The site on this xylose isomerase-like TIM barrel domain-containing protein from Micromonosporaceae posed a mixed chemical problem. Aromatic and aliphatic side chains lay beside a proline-containing loop, ringed by both acidic and basic groups. A binder had to cover the nonpolar surface while accommodating the charges around it.

Target sequence: MRDDHPIDRLVAKVEGTAPASVANSMRVSSEQLASRRQWVLGPPELFDESDVRDARSLGLALSIYTARPPWGEGLDRTIDRAHLSEVRELLGEICRISSEHHVSLVVDFAGESIGTVEQGRMNESLEIGLIGEWERVLDERDE

Starting binder, a 63-residue minibinder with two helices: SFDEFFRFLVRRMMREIREALEEIEEDGDGEDAEELLEELLRVLAVWLEVLLRFLIRMLERNQ

Co-folded model of the target and the binder:
Amino acid sequence: MRDDHPIDRLVAKVEGTAPASVANSMRVSSEQLASRRQWVLGPPELFDESDVRDARSLGLALSIYTARPPWGEGLDRTIDRAHLSEVRELLGEICRISSEHHVSLVVDFAGESIGTVEQGRMNESLEIGLIGEWERVLDERDE
Amino acid sequence: SFDEFFRFLVRRMMREIREALEEIEEDGDGEDAEELLEELLRVLAVWLEVLLRFLIRMLERNQ
């Protein structure tokens, strides 16, 4: 039997080989994000396998409740807004890292590719799609 | 691009449909199957509304 509010992960993973400076910056960012606020399902978690020759995987992952359908159906609106805020904060840090270190990241949600961050900027799928549609749905429900 | 997010929504919907169908198969004696199918169709209808609202917004953005 499935829960009415499954837990899914938003994952931002560095494309290609990441230098140690990027891994260090992401570790610092994960610690700073963790201390900056309370996270509904825990703070973003670092995963770092960049020192393994056959598996190069570096990024941050955040757990969130998802609704059925996505965004807000049946989920407490305060919790859903908190998750939107959490995702904005995480992606803001991802954009900063991308800009500072000149790296690109691929963003997956629930195991599905959803967008990219390149040159410190979210693409339209993230900015207008993920963030924009999530915000619009919550705003329509709050009127 | 916007079609990337639409593809994400479709993939997400299809996975949920598949998982629901697998639950119906696992509940295999059939006593609850009609109720599970009705719930799946309701969830599908809501997903289709989400997709249509997004497509309408894409069209309006191009205006």
């Amino acid at each position: 039997m499935r829960d009415d509010h499954p837990i899914d992960r938003l994952v931002a993973k560095v494309e290609g080989t990441a230098p140690a400076s990027v891994a260090n910056s992401m570790r610092v960012s994960s610690e700073q994000l963790a201390s900056r606020r309370q996270w509904v399902l825990g703070p973003p978690e670092l995963f770092d396998e960049s020192d393994v020759r056959d598996a190069r995987s570096l990024g941050l992952a955040l757990s969130i409740y998802t609704a059925r359908p996505p965004w807000g159906e049946g989920l407490d609106r305060t919790i859903d807004r908190a998750h939107l805020s959490e995702v904005r904060e995480l992606l803001g840090e991802i954009c900063r890292i991308s800009s500072e270190h000149h790296v690109s990241l691929v963003v997956d949600f629930a195991g599905e590719s959803i967008g990219t961050v390149e040159q410190g900027r979210m693409n339209e799928s993230l900015e207008i799609g993920l963030i924009g549609e999530w915000e619009r749905v919550l705003d329509e429900r709050d009127e | 691009s916007f079609d990337e997010f639409f593809r994400f929504l479709v993939r997400r919907m299809m996975r949920e449909i598949r998982e629901a169908l697998e639950e119906i198969e696992e509940d295999g004696d059939g006593e609850d199957a009609e109720e599970l199918l009705e719930e799946l169709l309701r969830v599908l209808a809501v997903w289709l509304e989400v997709l249509l609202r997004f497509l309408i917004r894409m069209l309006e953005r191009n205006q």

All structures and outcomes here were computed predictions, and none was tested by experiment. Target residues are labelled as such, and all others belong to the binder. Each variant was built on and compared with the best design so far, called the working design.

## Variant 1

R11Y/R15Q gave a predicted interface far worse than the starting one. On helix 1, R11 had formed a salt bridge with target E112 and a hydrogen bond to the backbone of target S113, while R15 had bonded to the backbone of target A110. Neither replacement was charged, which probably weakened this polar attachment, but the variant could not be placed reliably.

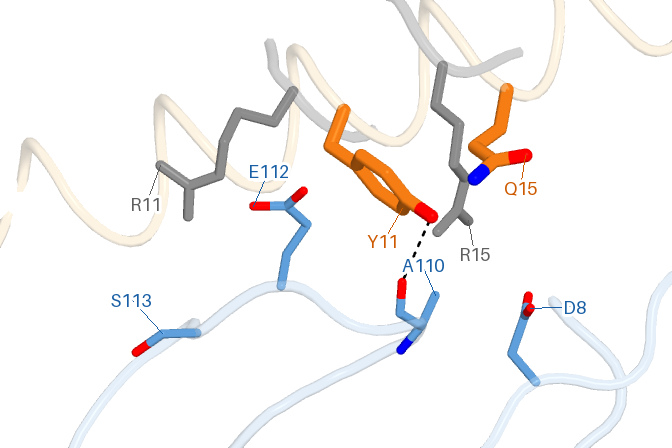
R11Y/R15Q near target A110, E112 and S113, with old side chains gray, new ones orange and target residues blue. Here and below, any dashes link polar atoms that lie close in one sampled model; the text follows the consensus of the predictions, so the two can differ.

## Variant 2

For binding, R53S/F54M was predicted to be detrimental. On helix 2, R53 had paired with target E140 despite lying near target R136, and F54 had rested against target E133. No dependable pose emerged to show which mutation mattered.

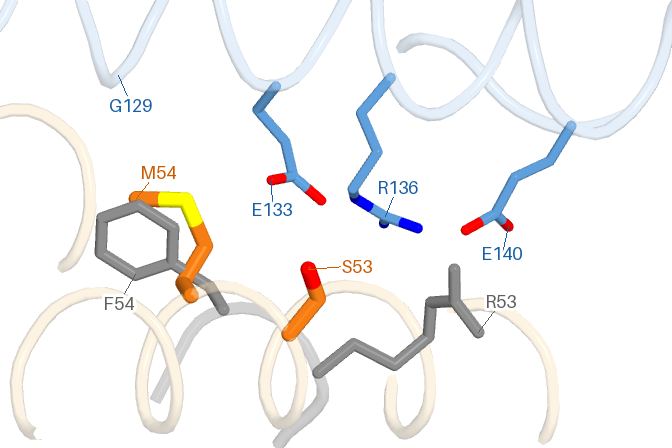
R53S/F54M near target E133, R136 and E140.

## Variant 3

Swapping in F8W/R57A was expected to give a weaker binder. F8 had lain against target strand residues F109, E112 and I114, and R57 had formed a salt bridge with target E133. Alanine could not keep that bridge, a possible cause, although the variant's placement was uncertain.

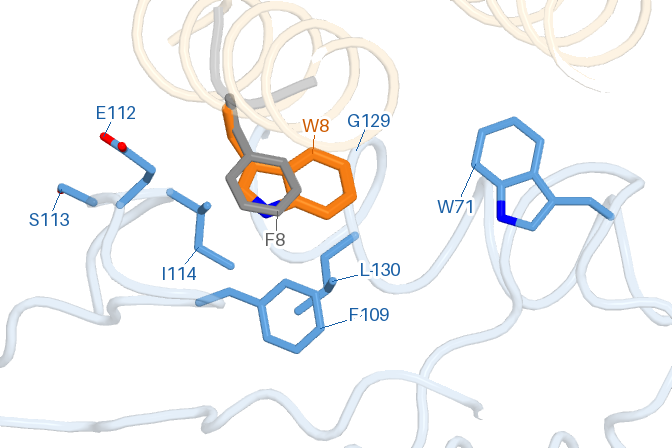
F8W among target W71, F109, E112 and I114.

## Variant 4

With F2D/F8W/W47Y/R61H, the modelled interface was far better, and this became the working design. W8 kept the phenylalanine's contacts, reached target W71 and hydrogen-bonded to the backbone of target F109, as an indole NH can and a phenyl ring cannot. In the N-terminal loop, D2 traded packing against target I128 for hydrogen bonds along target N123, E124 and S125, despite the nearby negative charge.

H61 bonded to target E124 and packed against target I128, both of which R61 had only grazed. Y47 stayed on target P69 and P70. No single mutation could be credited, but the presence of W8 suggested that R57A had been the liability in variant 3.

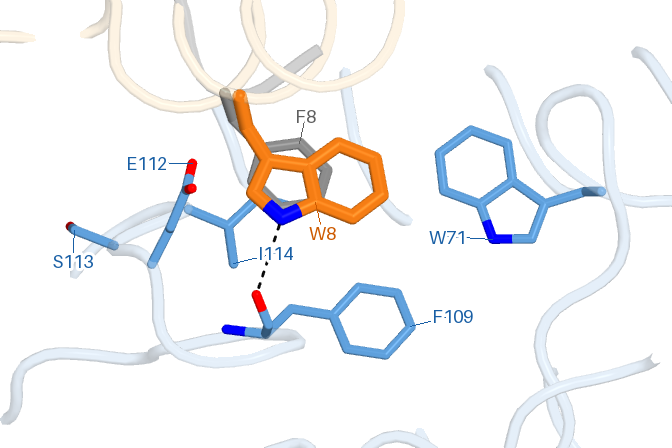
F8W beside target W71, F109, E112 and I114.

## Variant 5

R11K/Y47L was computed to be highly detrimental to binding. K11 preserved the salt bridge with target E112, whereas L47 lost contact with target P69 and P70, and some N-terminal contacts also disappeared. Aromatic rings stack well on prolines, so losing the tyrosine seemed the likelier cause.

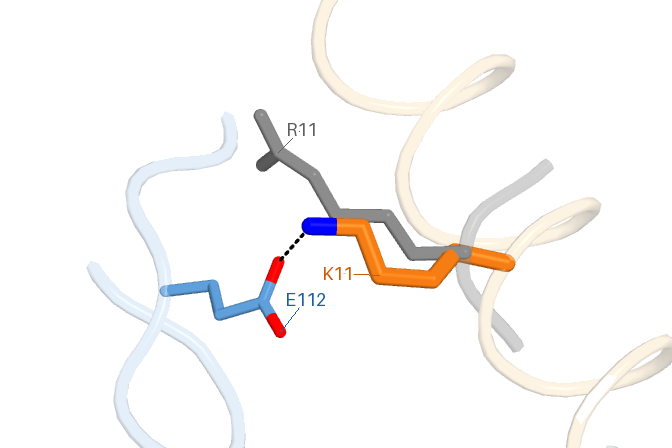
R11K beside target E112.

## Variant 6

Introducing E23Y/Y47V left a much weaker predicted binder, with no trustworthy pose. The mutations removed the charge that paired E23 with target R2, and again the ring over target P69 and P70. This fitted a need for an aromatic residue at position 47, without isolating it.

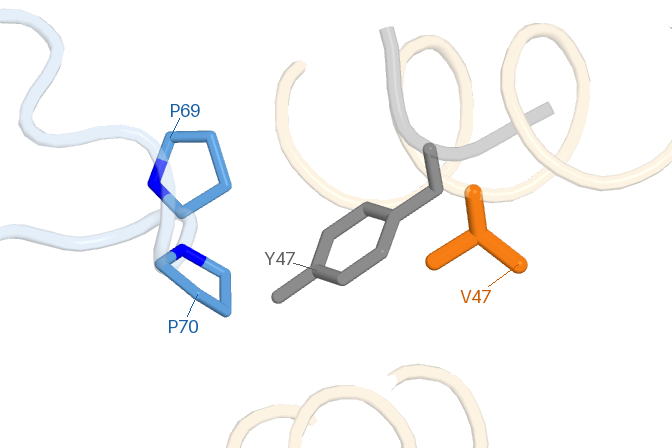
Y47V beside target P69 and P70.

## Variant 7

The predicted interface for F5S/W8Y/R42N/R53N was far worse than the working design's. F5 had sat among target W71, I114, G129 and L130, a nonpolar patch that a small, polar serine would probably fill poorly. The W8 indole and the R42 salt bridge to target E73 were also removed. Without a settled pose, these effects could not be separated.

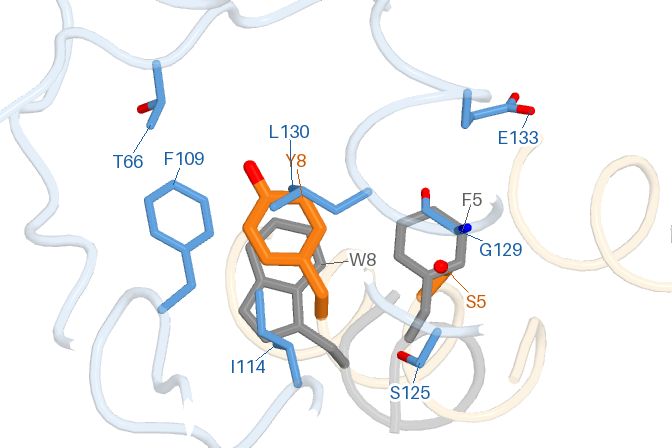
F5S/W8Y near target F109, I114, S125 and L130.

## Variant 8

For modelled binding, E35F/R42L was about neutral, and it was not kept. Position 35 on helix 2 made no lasting contact before or after. L42 gave up the salt bridge to target E73, which therefore appeared dispensable.

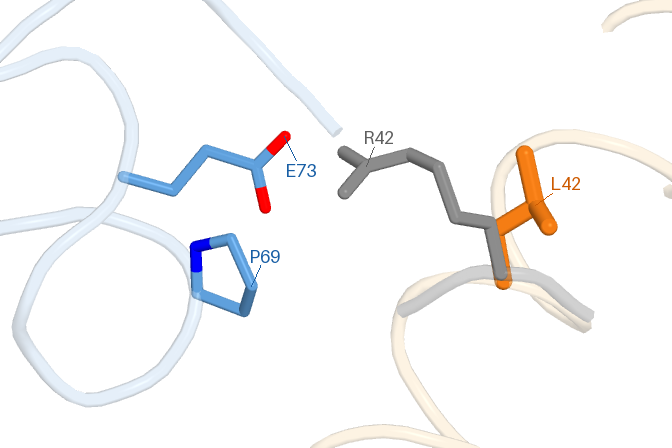
R42L near target P69 and E73.

## Variant 9

Swapping in E4Q/F5V/L9P/A20I was predicted to weaken binding greatly. E4 had hydrogen-bonded to target N123 and S125, while L9 and A20 had made little or no contact. The new pose was unresolved, but valine probably underfilled the space left by F5, and proline may have disrupted helix 1.

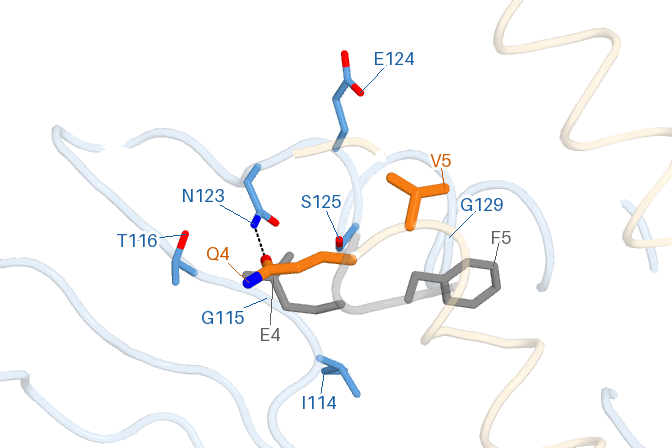
E4Q/F5V near target I114, N123 and S125.

## Variant 10

E4L/W8Y/E39Y/R53K produced a far poorer computed interface, with no reliable placement. Leucine could not reproduce the side-chain hydrogen bonds of E4, and tyrosine may have missed the bond from W8 to target F109. E39 and R53 had also touched target M1 and R136, respectively, so the cause remained open.

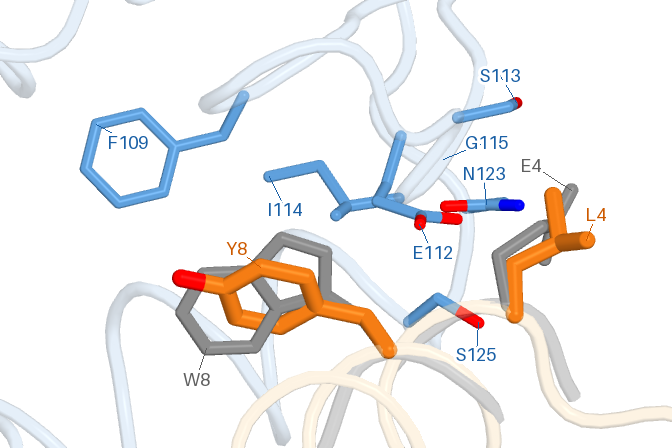
E4L/W8Y near target F109, I114, N123 and S125.

## Variant 11

For predicted binding, E19D/R53H was beneficial, and both mutations were carried forward. R53 had held a positive charge close to target R136. H53 instead packed against and hydrogen-bonded to target E133 and R136, plausibly because a mostly neutral imidazole can both donate and accept. D19 lost the salt bridge to target R68, while R15 gained one with target E112. The histidine seemed the likelier source of the gain.

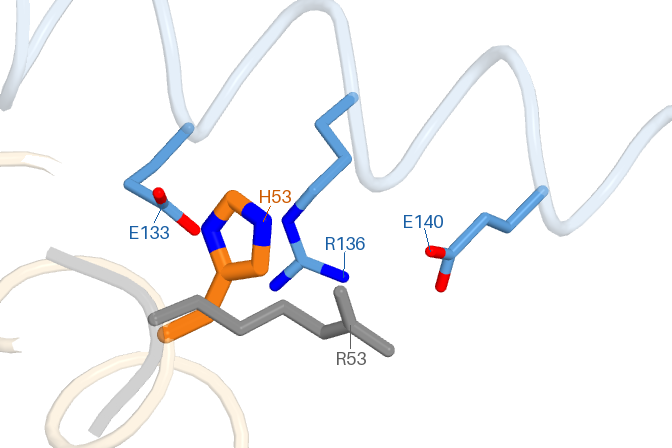
R53H beside target E133, R136 and E140.

## Variant 12

Introducing E4Q/M58L left predicted binding about equally good, and the working design stayed unchanged. Q4 kept the hydrogen bond to target N123 and added one to target S113, suggesting that polarity mattered more here than charge. L58 still touched target E124 but lost target I128.

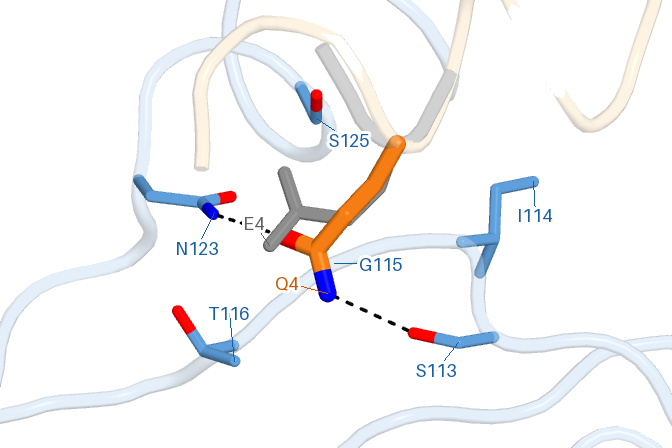
E4Q near target S113, N123 and S125.

## Variant 13

The modelled interface for R11Y/R57P was far worse. R11 had paired with target E112, and R57 had by now settled against target I128. No clear pose resulted. The lost charge and a proline within helix 2 were both plausible causes.

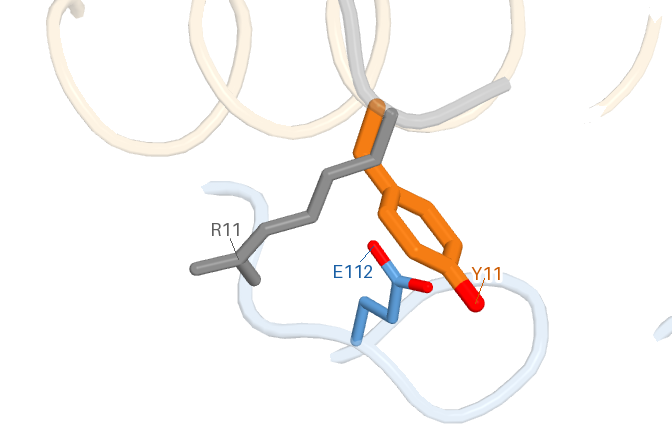
R11Y beside target E112, with the variant laid onto the earlier design's pose.

## Variant 14

A20I/V46Y was predicted to benefit binding and joined the working design. V46 had touched only target P69. Y46 kept that contact, extended to target G72 and V137, and hydrogen-bonded to the backbone of target P70. Since I20 merely brushed target R2, the tyrosine's reach and hydroxyl probably explained the gain.

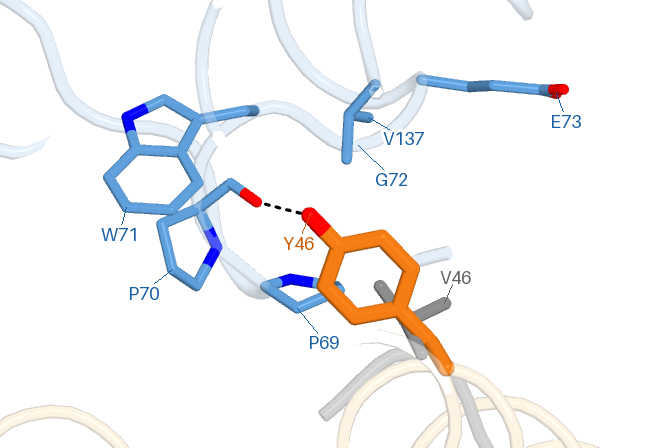
V46Y among target P69, P70, G72 and V137.

## Variant 15

Swapping in D19E/V50M gave a binder of about equal predicted strength, and neither mutation was kept. E19 regained the salt bridge to target R68, and M50 reached target W71 while still touching target E133. The added contacts did not explain the unchanged outcome.

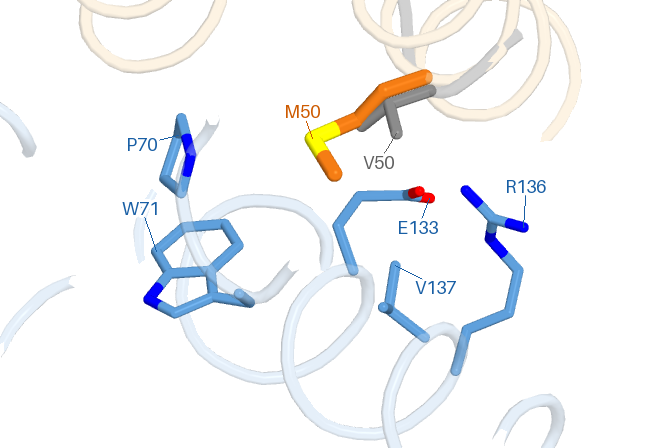
V50M near target W71 and E133.

## Variant 16

With Y46V/E49Y/V50W/H61Y, the predicted interface was far worse and the pose uncertain. The mutations removed the Y46 ring from the target loop, the E49 salt bridge to target R136 and the imidazole that bonded to target E124. Tryptophan may also have crowded position 50, beside target E133.

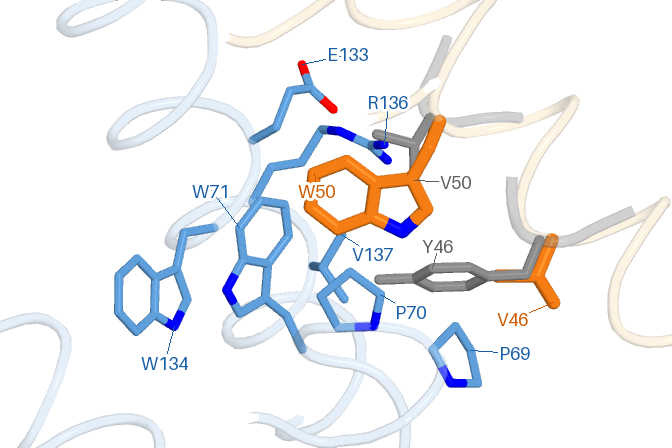
Y46V/V50W near target P69, W71, E133 and V137, with the variant laid onto the earlier design's pose.

## What the predictions favored

The best design was variant 14, predicted to be far better than the start. It carried F2D/F8W/E19D/A20I/V46Y/W47Y/R53H/R61H.

Final sequence: SDDEFFRWLVRRMMREIRDILEEIEEDGDGEDAEELLEELLRVLAYYLEVLLHFLIRMLEHNQ

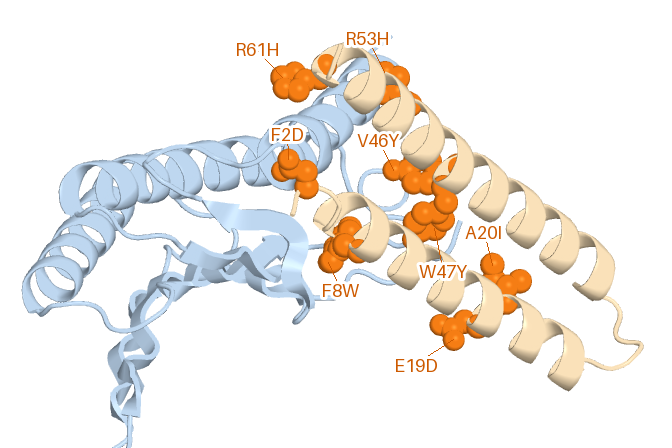
The final complex, with the target pale blue, the binder pale orange and side chains that differ from the start as orange spheres.

The predictions favored an aromatic center, although mutations always came in groups and individual roles were inferred. On helix 1, F5 and W8 covered the patch around target W71 and I114. On helix 2, Y46 and Y47 lay along the loop containing target P69 and P70. W8 and Y46 each combined packing with a hydrogen bond to the target backbone.

Around that center, the models favored matched polar groups: D2 and a hydrogen-bonding residue at position 4 near target N123 and S125, positive charges at 11 and 15 facing target E112, H53 between target E133 and R136, and H61 beside target E124. Salt bridges from positions 19 and 42 appeared optional.

Variants fared poorly in prediction when they shrank F5, made position 47 aliphatic, put tyrosine at 8 or 11, or placed proline in either helix.